# Refining a nanobody against a GIY-YIG nuclease family protein

The target is a bacterial GIY-YIG nuclease family protein.

Target sequence: MSALTFGKRNRYRFMSGGTLEQWKPAGGGAIYAVTYKADAVSRPKNHTVVFFGETPDLSLQAESIRRELQKWWNENGGSNGDLFLHVHEMPGSSQFERISVQKQLISEYDPHGNN

Starting nanobody, numbered sequentially rather than by an antibody scheme: QVQLQESGGGLVQAGGSLTLSCAVSGLTLMIRAMGWFRQAPGKEREFVAAINIYSGSTYYTDSVKGRFTISRDNAKNTVFLQMNSLKPEDTAVYYCAAAKFADSDYYYKLDFYDYWGQGTQVTVSS

The two are predicted to dock like this:
Amino acid sequence: MSALTFGKRNRYRFMSGGTLEQWKPAGGGAIYAVTYKADAVSRPKNHTVVFFGETPDLSLQAESIRRELQKWWNENGGSNGDLFLHVHEMPGSSQFERISVQKQLISEYDPHGNN
Amino acid sequence: QVQLQESGGGLVQAGGSLTLSCAVSGLTLMIRAMGWFRQAPGKEREFVAAINIYSGSTYYTDSVKGRFTISRDNAKNTVFLQMNSLKPEDTAVYYCAAAKFADSDYYYKLDFYDYWGQGTQVTVSS
């Protein structure tokens, strides 16, 4: 399992959850990043972020996250198995705290899925 | 792209009831609040009701309290407006709206909402 760091102004460590299909969430508030590998052959460790999300309880949203993101990705030309999920846990966080982090990350990366 | 589509509008007699639906399509994981607005001929669009997506808390303009109920079906990403005891003054085009943030101090403001439907006509005859 690997970790990715996202953020330029403030930096946040995200732990790998595997592919979107295999991901098994823990409970609690979190920021999640959804990525794909644009060049899996030449740059197999590089991830391109397509969505940043926040939730007050990651385990309660897991089914919606899988279903909506996979459907969206397929509608945009992607395939099953392309997407990876990464989690920055924020236990006990308020909506304001999580959205503040999410907004920073969206502004810095401009992910296609947050448009 | 998030898209909203209203349905359920129509002609109803005063005292009657009608249920409006708002189907949300696209990637909806960013939506935190949903609302209903209405616009009568010659008037500005006005706030009717809103719901916080996570808490389920609901908010209403005074003229509809006790008569209208906003609710949500989480499984289908659909928001409803149950309208009871309808009056001719309720005649308007009703619009569904969605916001990326939830803040009850701003639910009445049009520019708070990031996505809008095309509207559905409700006509209440006397």

Every structure and every binding outcome described here was computed, not measured.

## CDR1 against F51, E54 and E68

The first candidate carried M30→E + R32→K, both in CDR1, the first binding loop. In the parent sequence, M30 packed against the target's F51. R32 formed a salt bridge with the target's E54 and a side-chain hydrogen bond to that residue's backbone.

The predicted effect on target engagement was an improvement over the parent sequence, so both replacements were carried forward. E30 still packed against F51, and K32 kept both of its predecessor's contacts with E54. With the contacts so little changed, they do not explain the gain, and neither replacement can be credited alone.

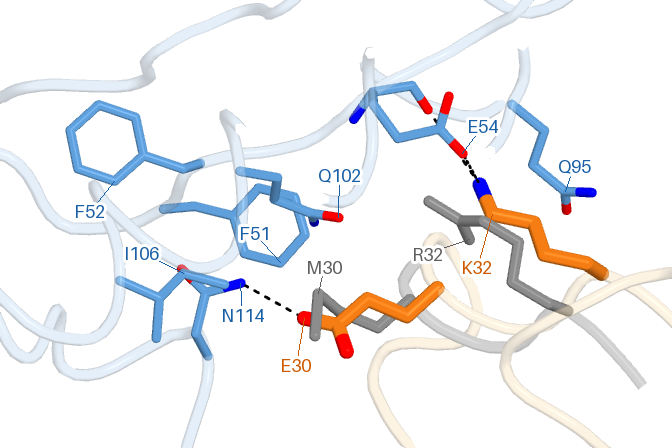
Close-up of M30→E + R32→K near target residues F51, E54, Q102 and N114, with old side chains gray, new ones orange and the target blue. Only one of the repeated predictions is pictured each time, with dashes for its possible hydrogen bonds; the discussion ignores those that don't recur across predictions.

The next candidate combined T28→S in CDR1 with F101→L + A102→T in CDR3. T28 hydrogen-bonded to the target's E68 through both its backbone and its side chain. F101 packed on Q95 and I99 of the target, and A102 made a backbone hydrogen bond to Q95.

With these replacements in place, the binder was predicted to hold the target more loosely, and the parent sequence stayed as it was. L101 and T102 preserved the listed contacts of the residues they replaced, but S28 was left with only marginal contact to E68. Those missing hydrogen bonds probably contributed, although three changes came together.

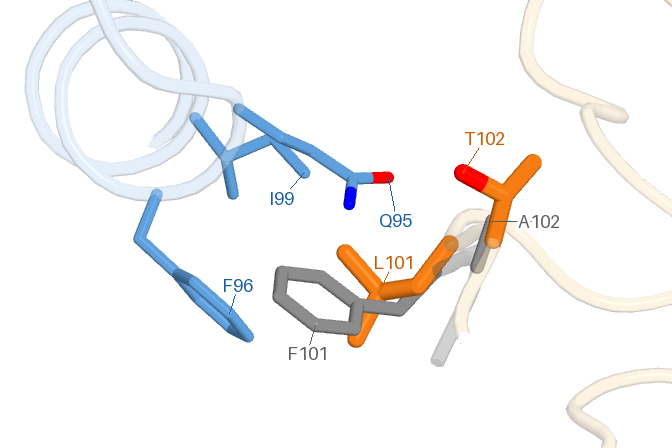
Close-up of F101→L + A102→T near target residues Q95, F96 and I99.

L27→K + E30→Y returned to CDR1. L27 was nestled among the target's F51, E68, L69, W72 and G113, while E30 rested against F51.

Predicted binding, given this pair, dropped sharply, and the parent sequence was kept. The model could not place the variant reliably, so no new contacts can be read. A likely reason is that lysine's charge suited the largely hydrophobic surroundings of position 27 poorly, but Y30 cannot be ruled out as a cause.

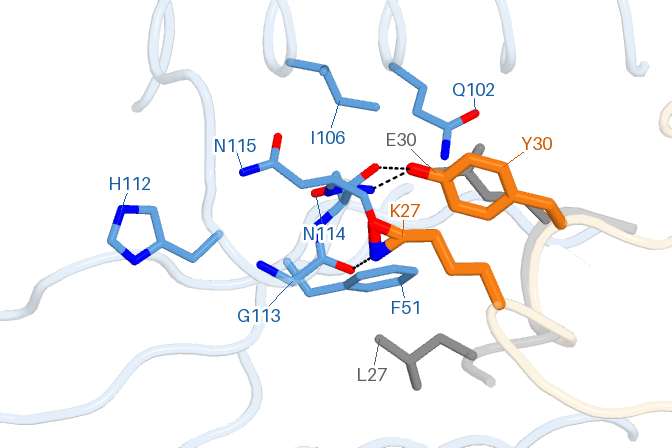
Close-up of L27→K + E30→Y near target residues F51, Q102, G113 and N114.

## CDR1 and CDR2 together

Three replacements made up the next candidate: L27→Q + E30→D in CDR1 and Y54→W in CDR2. L27 and E30 had the contacts just described. Y54 packed on the target's P56, D57 and L60.

The predicted affinity was flagged as far down, and the parent sequence did not change. Again no dependable arrangement emerged. Glutamine is polar where leucine had met F51, L69 and W72, which may have hurt, but the three changes cannot be separated.

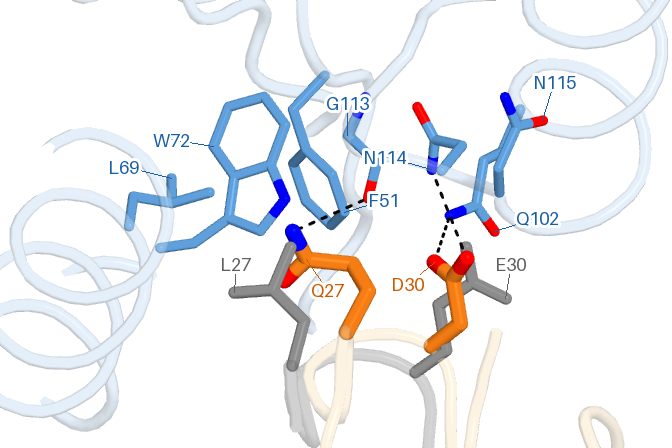
Close-up of L27→Q + E30→D near target residues F51, L69, W72 and N114.

L27→I + E30→D + Y54→R addressed the same three positions, starting from the same contacts: L27 in its hydrophobic setting, E30 against F51, and Y54 over P56, D57 and L60.

The predicted effect on target engagement was comparable to the parent sequence, which was retained. I27 still packed on F51, L69, W72 and G113, but no longer on E68. D30 formed hydrogen bonds with the target's Q102 and N114, and R54 kept only P56. The framework residue N77 lost its hydrogen bond to E68. Isoleucine is hydrophobic like leucine, which probably helped position 27 keep most of its contacts.

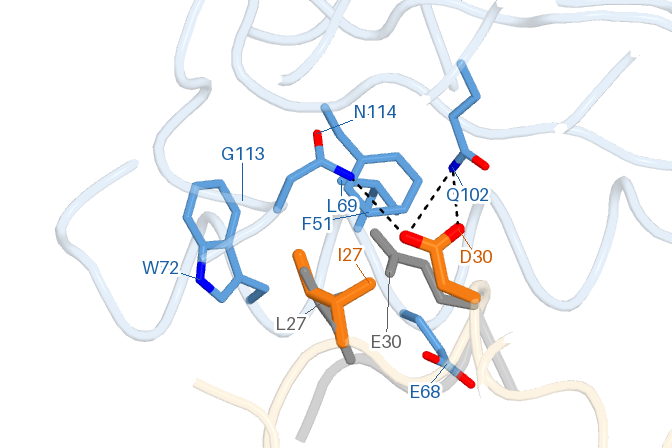
Close-up of L27→I + E30→D near target residues F51, L69, W72, Q102 and N114.

The following candidate joined L27→V + L29→K in CDR1 to Y54→G in CDR2. L29 packed on the target's F51, S64, I65, E68 and L69, next to the area covered by L27. Y54 sat over P56, D57 and L60.

With these changes adopted, the binder was predicted to bind far more loosely, and the parent sequence stood. The model offered no trustworthy placement. Lysine's charge near F51, I65 and L69 is a plausible problem, but the valine and glycine changed at the same time.

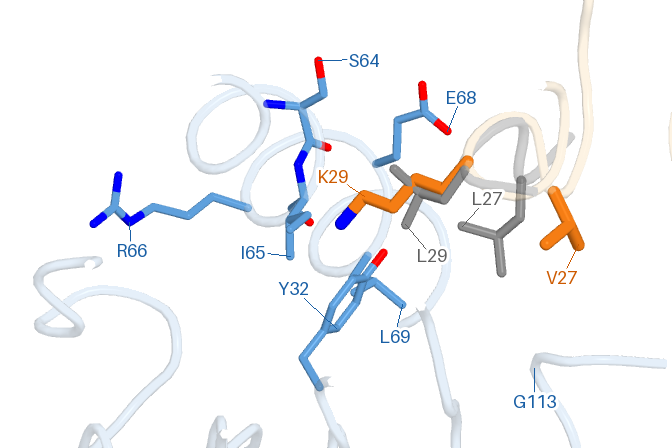
Close-up of L27→V + L29→K, laid onto the earlier design's pose, near target residues I65, E68, L69 and G113.

## CDR3 along Q95 and I99

Y54→E in CDR2 was combined with K100→F + F101→L in CDR3. Y54 packed on P56, D57 and L60, K100 only grazed the target's I99, and F101 packed on Q95 and I99.

Predicted binding fell sharply, so the parent sequence was kept. The binder's new E54 touched only P56, F100 stayed marginal beside Q95 and I99, and L101 retained I99 alone. Elsewhere, T28 lost both hydrogen bonds to E68, and A102 lost its backbone hydrogen bond to Q95. The loss of these polar contacts probably accounts for part of the drop, whichever replacement set it off.

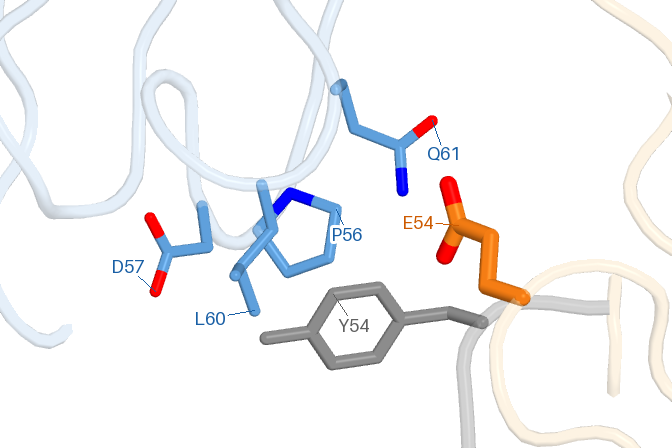
Close-up of Y54→E near target residues P56, D57, L60 and Q61.

L27→Y + L29→I in CDR1 came with A102→L in CDR3. The two leucines covered the hydrophobic area around F51 and L69, and A102 supplied a backbone hydrogen bond to Q95.

The affinity flag was again a prediction, and it pointed far down; the parent sequence remained in place. No reliable contacts could be assigned. Tyrosine is bulkier and more polar than leucine, so it may have fitted poorly at position 27, though the other two changes may have mattered as well.

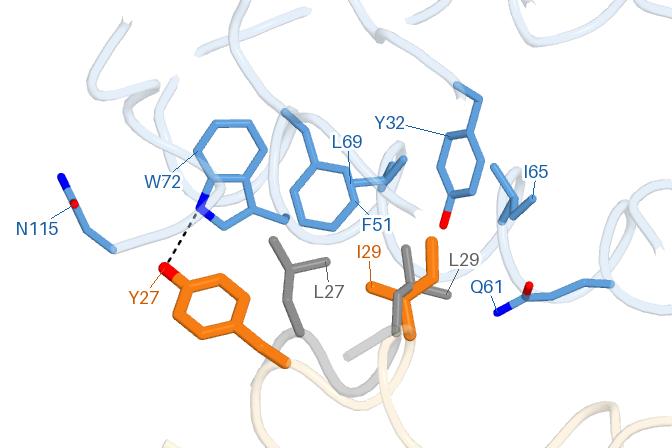
Close-up of L27→Y + L29→I near target residues F51, I65, L69 and W72.

The next candidate held E30→N in CDR1 and I53→L + Y54→D in CDR2. E30 lay against F51, I53 had no steady contact with the target, and Y54 packed on P56, D57 and L60.

The predicted effect on target engagement was comparable to the parent sequence, which was not replaced. The pose shifted. N30 hydrogen-bonded to the backbone of G113 and to N114, also packing on N114. D54 hydrogen-bonded to Q95 but brought a like charge close to the target's E54. L53 still made no steady contact. L29 gained packing on Q61 and a backbone hydrogen bond to E68 but lost S64, and K32 gained packing on E54. N77 lost its hydrogen bond to E68, and F101 lost its packing on Q95. These gains and losses may roughly have balanced.

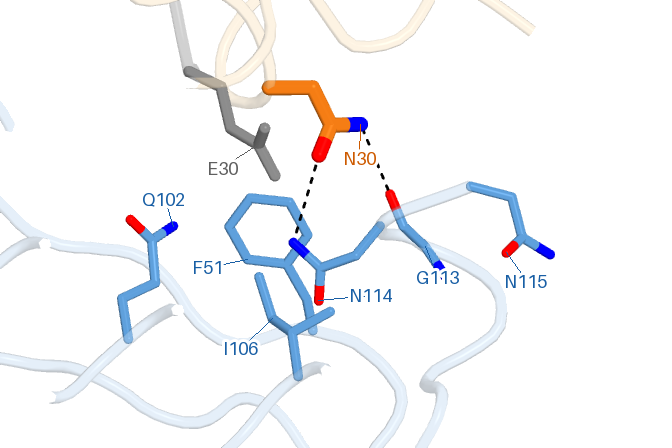
Close-up of E30→N near target residues F51, Q102, G113 and N114.

G26→S + K32→F in CDR1 were paired with F101→Y in CDR3. G26 had only slight contact with E68. K32 held the target's E54 through a salt bridge and a hydrogen bond to its backbone, and F101 packed on Q95 and I99.

With all three adopted, the binder was predicted to bind far more loosely, and the parent sequence was unchanged. The interface could not be modelled with confidence. Phenylalanine cannot form a salt bridge with E54, a likely but unisolated cause.

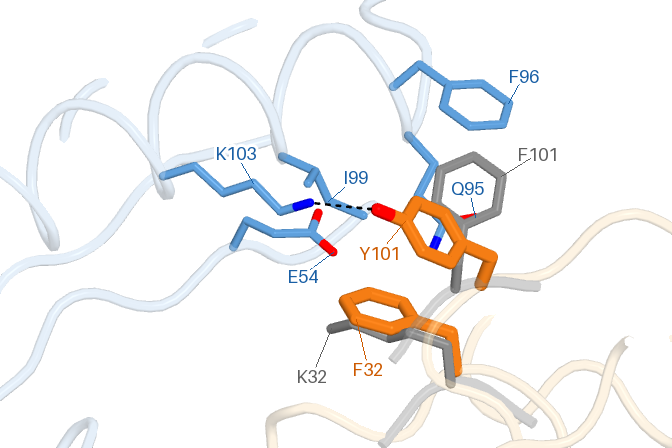
Close-up of K32→F + F101→Y near target residues E54, Q95, F96 and I99.

## CDR2 over P56 and L60

T28→S, Y54→V and F101→M touched all three binding loops. T28 hydrogen-bonded to E68 by backbone and side chain, Y54 packed on P56, D57 and L60, and F101 packed on Q95 and I99.

Predicted binding, given T28→S + Y54→V + F101→M, rose, and this candidate became the parent sequence. This time S28 kept both hydrogen bonds to E68. V54 packed on P56, L60 and Q61, while M101 kept Q95 but not I99. K32 gained packing on E54, and K100 gained a backbone hydrogen bond to Q95. Valine's compact hydrophobic side chain plausibly suited P56 and L60, but the gain belongs to the set.

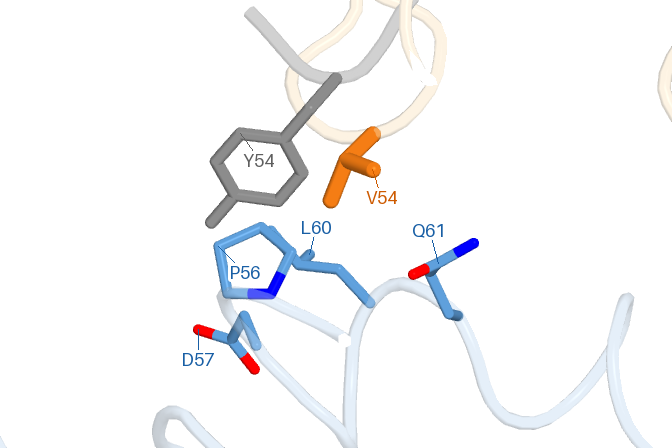
Close-up of Y54→V near target residues P56, D57, L60 and Q61.

L27→T + E30→W + M101→H followed. L27 still packed on F51, E68, L69, W72 and G113. E30 now hydrogen-bonded to N114, and M101 packed on Q95.

Predicted affinity was flagged far down, and the parent sequence was retained. The model reached no confident arrangement. Threonine is smaller and more polar than leucine, so it probably filled the hydrophobic site less well, with the other two changes as possible contributors.

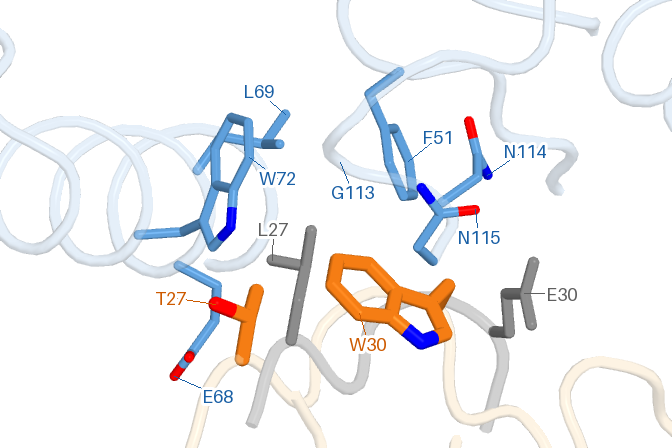
Close-up of L27→T + E30→W near target residues F51, L69, W72 and N114.

S28→K + K32→H changed two CDR1 positions that face acidic target residues. S28 made its pair of hydrogen bonds to E68. K32 packed on E54, bridged its charge and hydrogen-bonded to its backbone.

The predicted effect on target engagement was a large reduction, and the parent sequence stayed. K28 formed a salt bridge with E68 in place of the hydrogen bonds. H32 kept the hydrogen bond to the backbone of E54 but lost the packing and the salt bridge. Histidine is usually less positively charged than lysine, which may explain the weaker hold on E54.

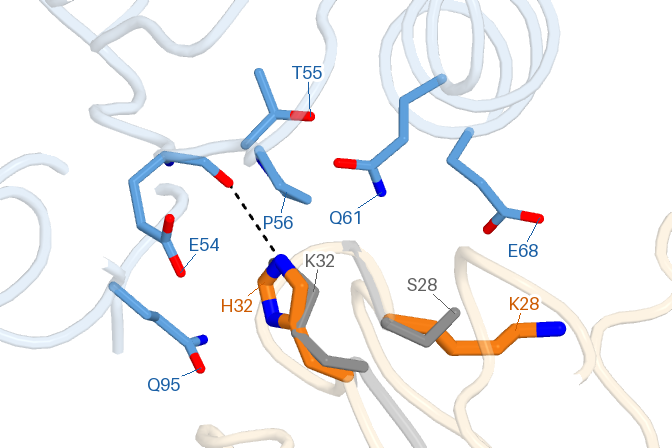
Close-up of S28→K + K32→H near target residues E54, P56, E68 and Q95.

S28→N + K32→L in CDR1 were joined by A102→Y in CDR3. S28 and K32 had the contacts just described, with E68 and E54 respectively, and A102 gave a backbone hydrogen bond to Q95.

With this set in place, the binder was predicted to bind much more loosely, and the parent sequence was kept. No contacts could be read with confidence. Leucine carries no charge to pair with E54, which probably mattered, though N28 and Y102 remain possible causes.

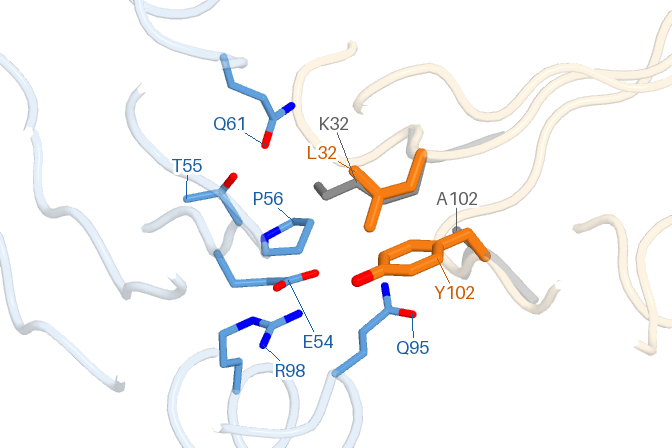
Close-up of K32→L + A102→Y near target residues E54, P56, Q61 and Q95.

## The interface margins and its anchor points

M34→R in CDR1 came with N52→D + S55→D in CDR2. None of the three original residues had a steady contact with the target.

Predicted binding rose, and all three replacements entered the parent sequence. R34 and D52 still made no steady contact, and D55 came only marginally near L60. M101 gained packing on F96. These contacts do not clearly explain the improvement, nor do they show which replacement mattered.

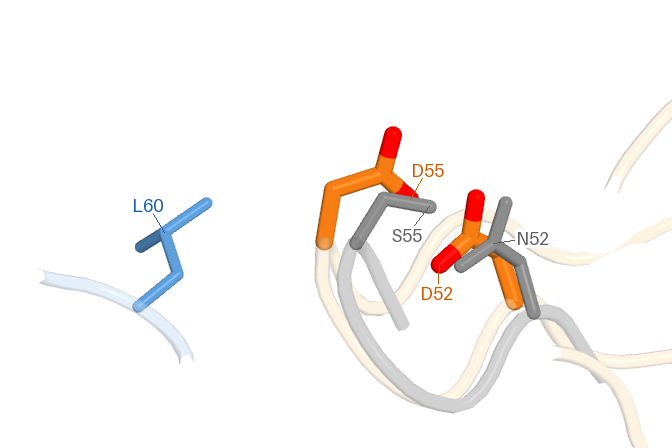
Close-up of N52→D + S55→D near target residue L60.

S28→F in CDR1 was combined with V54→A in CDR2. S28 hydrogen-bonded to E68 through backbone and side chain, and V54 packed on P56, L60 and Q61.

The affinity flag, as predicted, was far down, leaving the parent sequence in place. F28 packed on E68 without the hydrogen bonds, and A54 had no steady contact. Q1 gained packing on N115, and E30 on F51. L29 lost S64, K100 lost its backbone hydrogen bond to Q95, and M101 lost F96. Alanine's small side chain probably left the area around P56 and L60 uncovered, but F28 may share the blame.

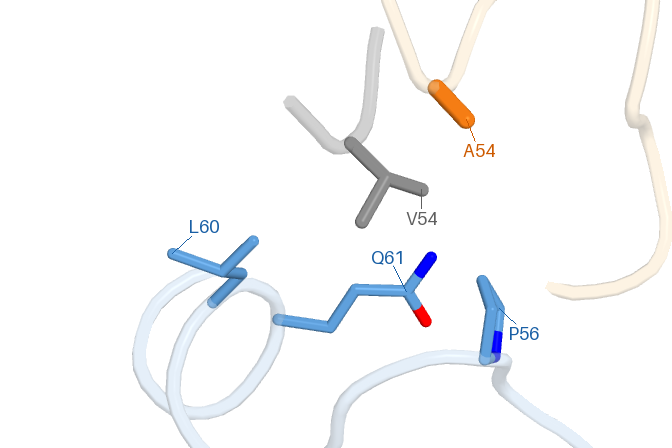
Close-up of V54→A near target residues P56, L60 and Q61.

I53→V in CDR2 was grouped with S104→P + F112→L in CDR3. None of the original residues had a steady contact with the target.

The predicted effect on target engagement was comparable to the parent sequence, which was kept. The new residues made no steady contact either, which is consistent with the level result.

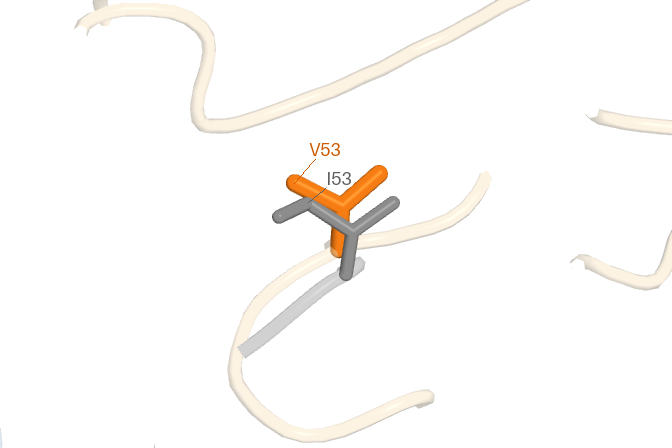
Close-up of I53→V, with no target residue close enough to be drawn.

S28→T + K32→R in CDR1 came with V54→I in CDR2. S28 made its two hydrogen bonds to E68. K32 bridged the charge of E54, hydrogen-bonded to its backbone, and packed on E54 and P56. V54 covered P56, L60 and Q61.

Once these were adopted, the binder was predicted to bind more loosely, and the parent sequence stood. T28 kept both hydrogen bonds. R32 kept the salt bridge and gained packing on Q95, but lost its other contacts with E54 and P56. I54 lost L60, and M101 lost F96. The reduced contact at E54 and L60 probably contributed, without singling out one replacement.

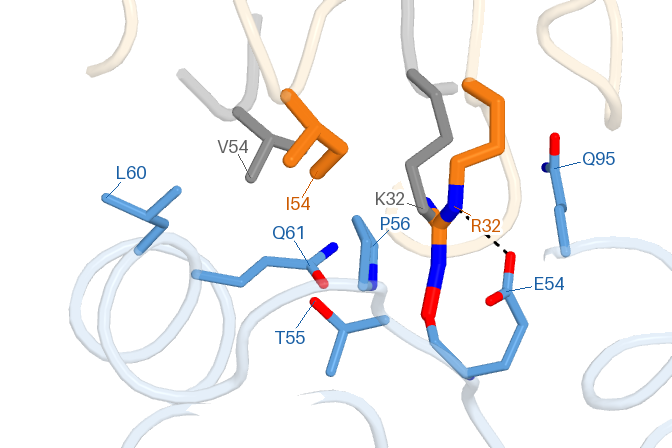
Close-up of K32→R + V54→I near target residues E54, P56, L60 and Q95.

The best design overall was therefore the one that added M34→R + N52→D + S55→D. It was predicted to bind far better than the starting nanobody.

Final sequence: QVQLQESGGGLVQAGGSLTLSCAVSGLSLEIKARGWFRQAPGKEREFVAAIDIVDGSTYYTDSVKGRFTISRDNAKNTVFLQMNSLKPEDTAVYYCAAAKMADSDYYYKLDFYDYWGQGTQVTVSS

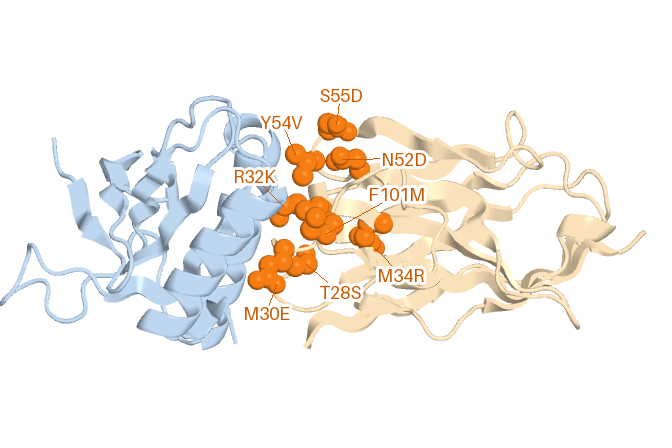
The whole final complex, with the target pale blue, the binder pale orange and the side chains that differ from the start shown as orange spheres.

## What this target wants from a binder

The predictions favor a hydrophobic CDR1 core. Leucine at binder position 27 suits the target's F51, L69 and W72, and isoleucine was tolerated. Lysine, glutamine, valine, tyrosine and threonine all appeared in sharply weaker candidates, always with other changes. Leucine at 29 also looks worth keeping, though its replacements were never tested alone.

Beside that core, position 28 favors a small hydroxyl side chain, serine or threonine, facing E68, although keeping those hydrogen bonds did not guarantee a good result. Position 32 favors lysine against E54. Arginine can keep the salt bridge, but phenylalanine, histidine and leucine all came with large predicted losses. Position 30 accepted glutamate, aspartate and asparagine; the aromatic replacements there failed only alongside changes at 27.

In CDR2, valine at 54 is favored over P56 and L60. Tyrosine, arginine and aspartate were workable in some settings, while the alanine and glycine variants fell sharply. In CDR3, methionine at 101 is favored near Q95 and F96, and alanine at 102 preserves a backbone hydrogen bond to Q95; the larger leucine and tyrosine there came with sharp losses, again in company.

The main things to avoid are charged or polar side chains at 27 and the loss of positive charge at 32. The benefit of R34, D52 and D55 is best treated as belonging to the set, its cause unresolved.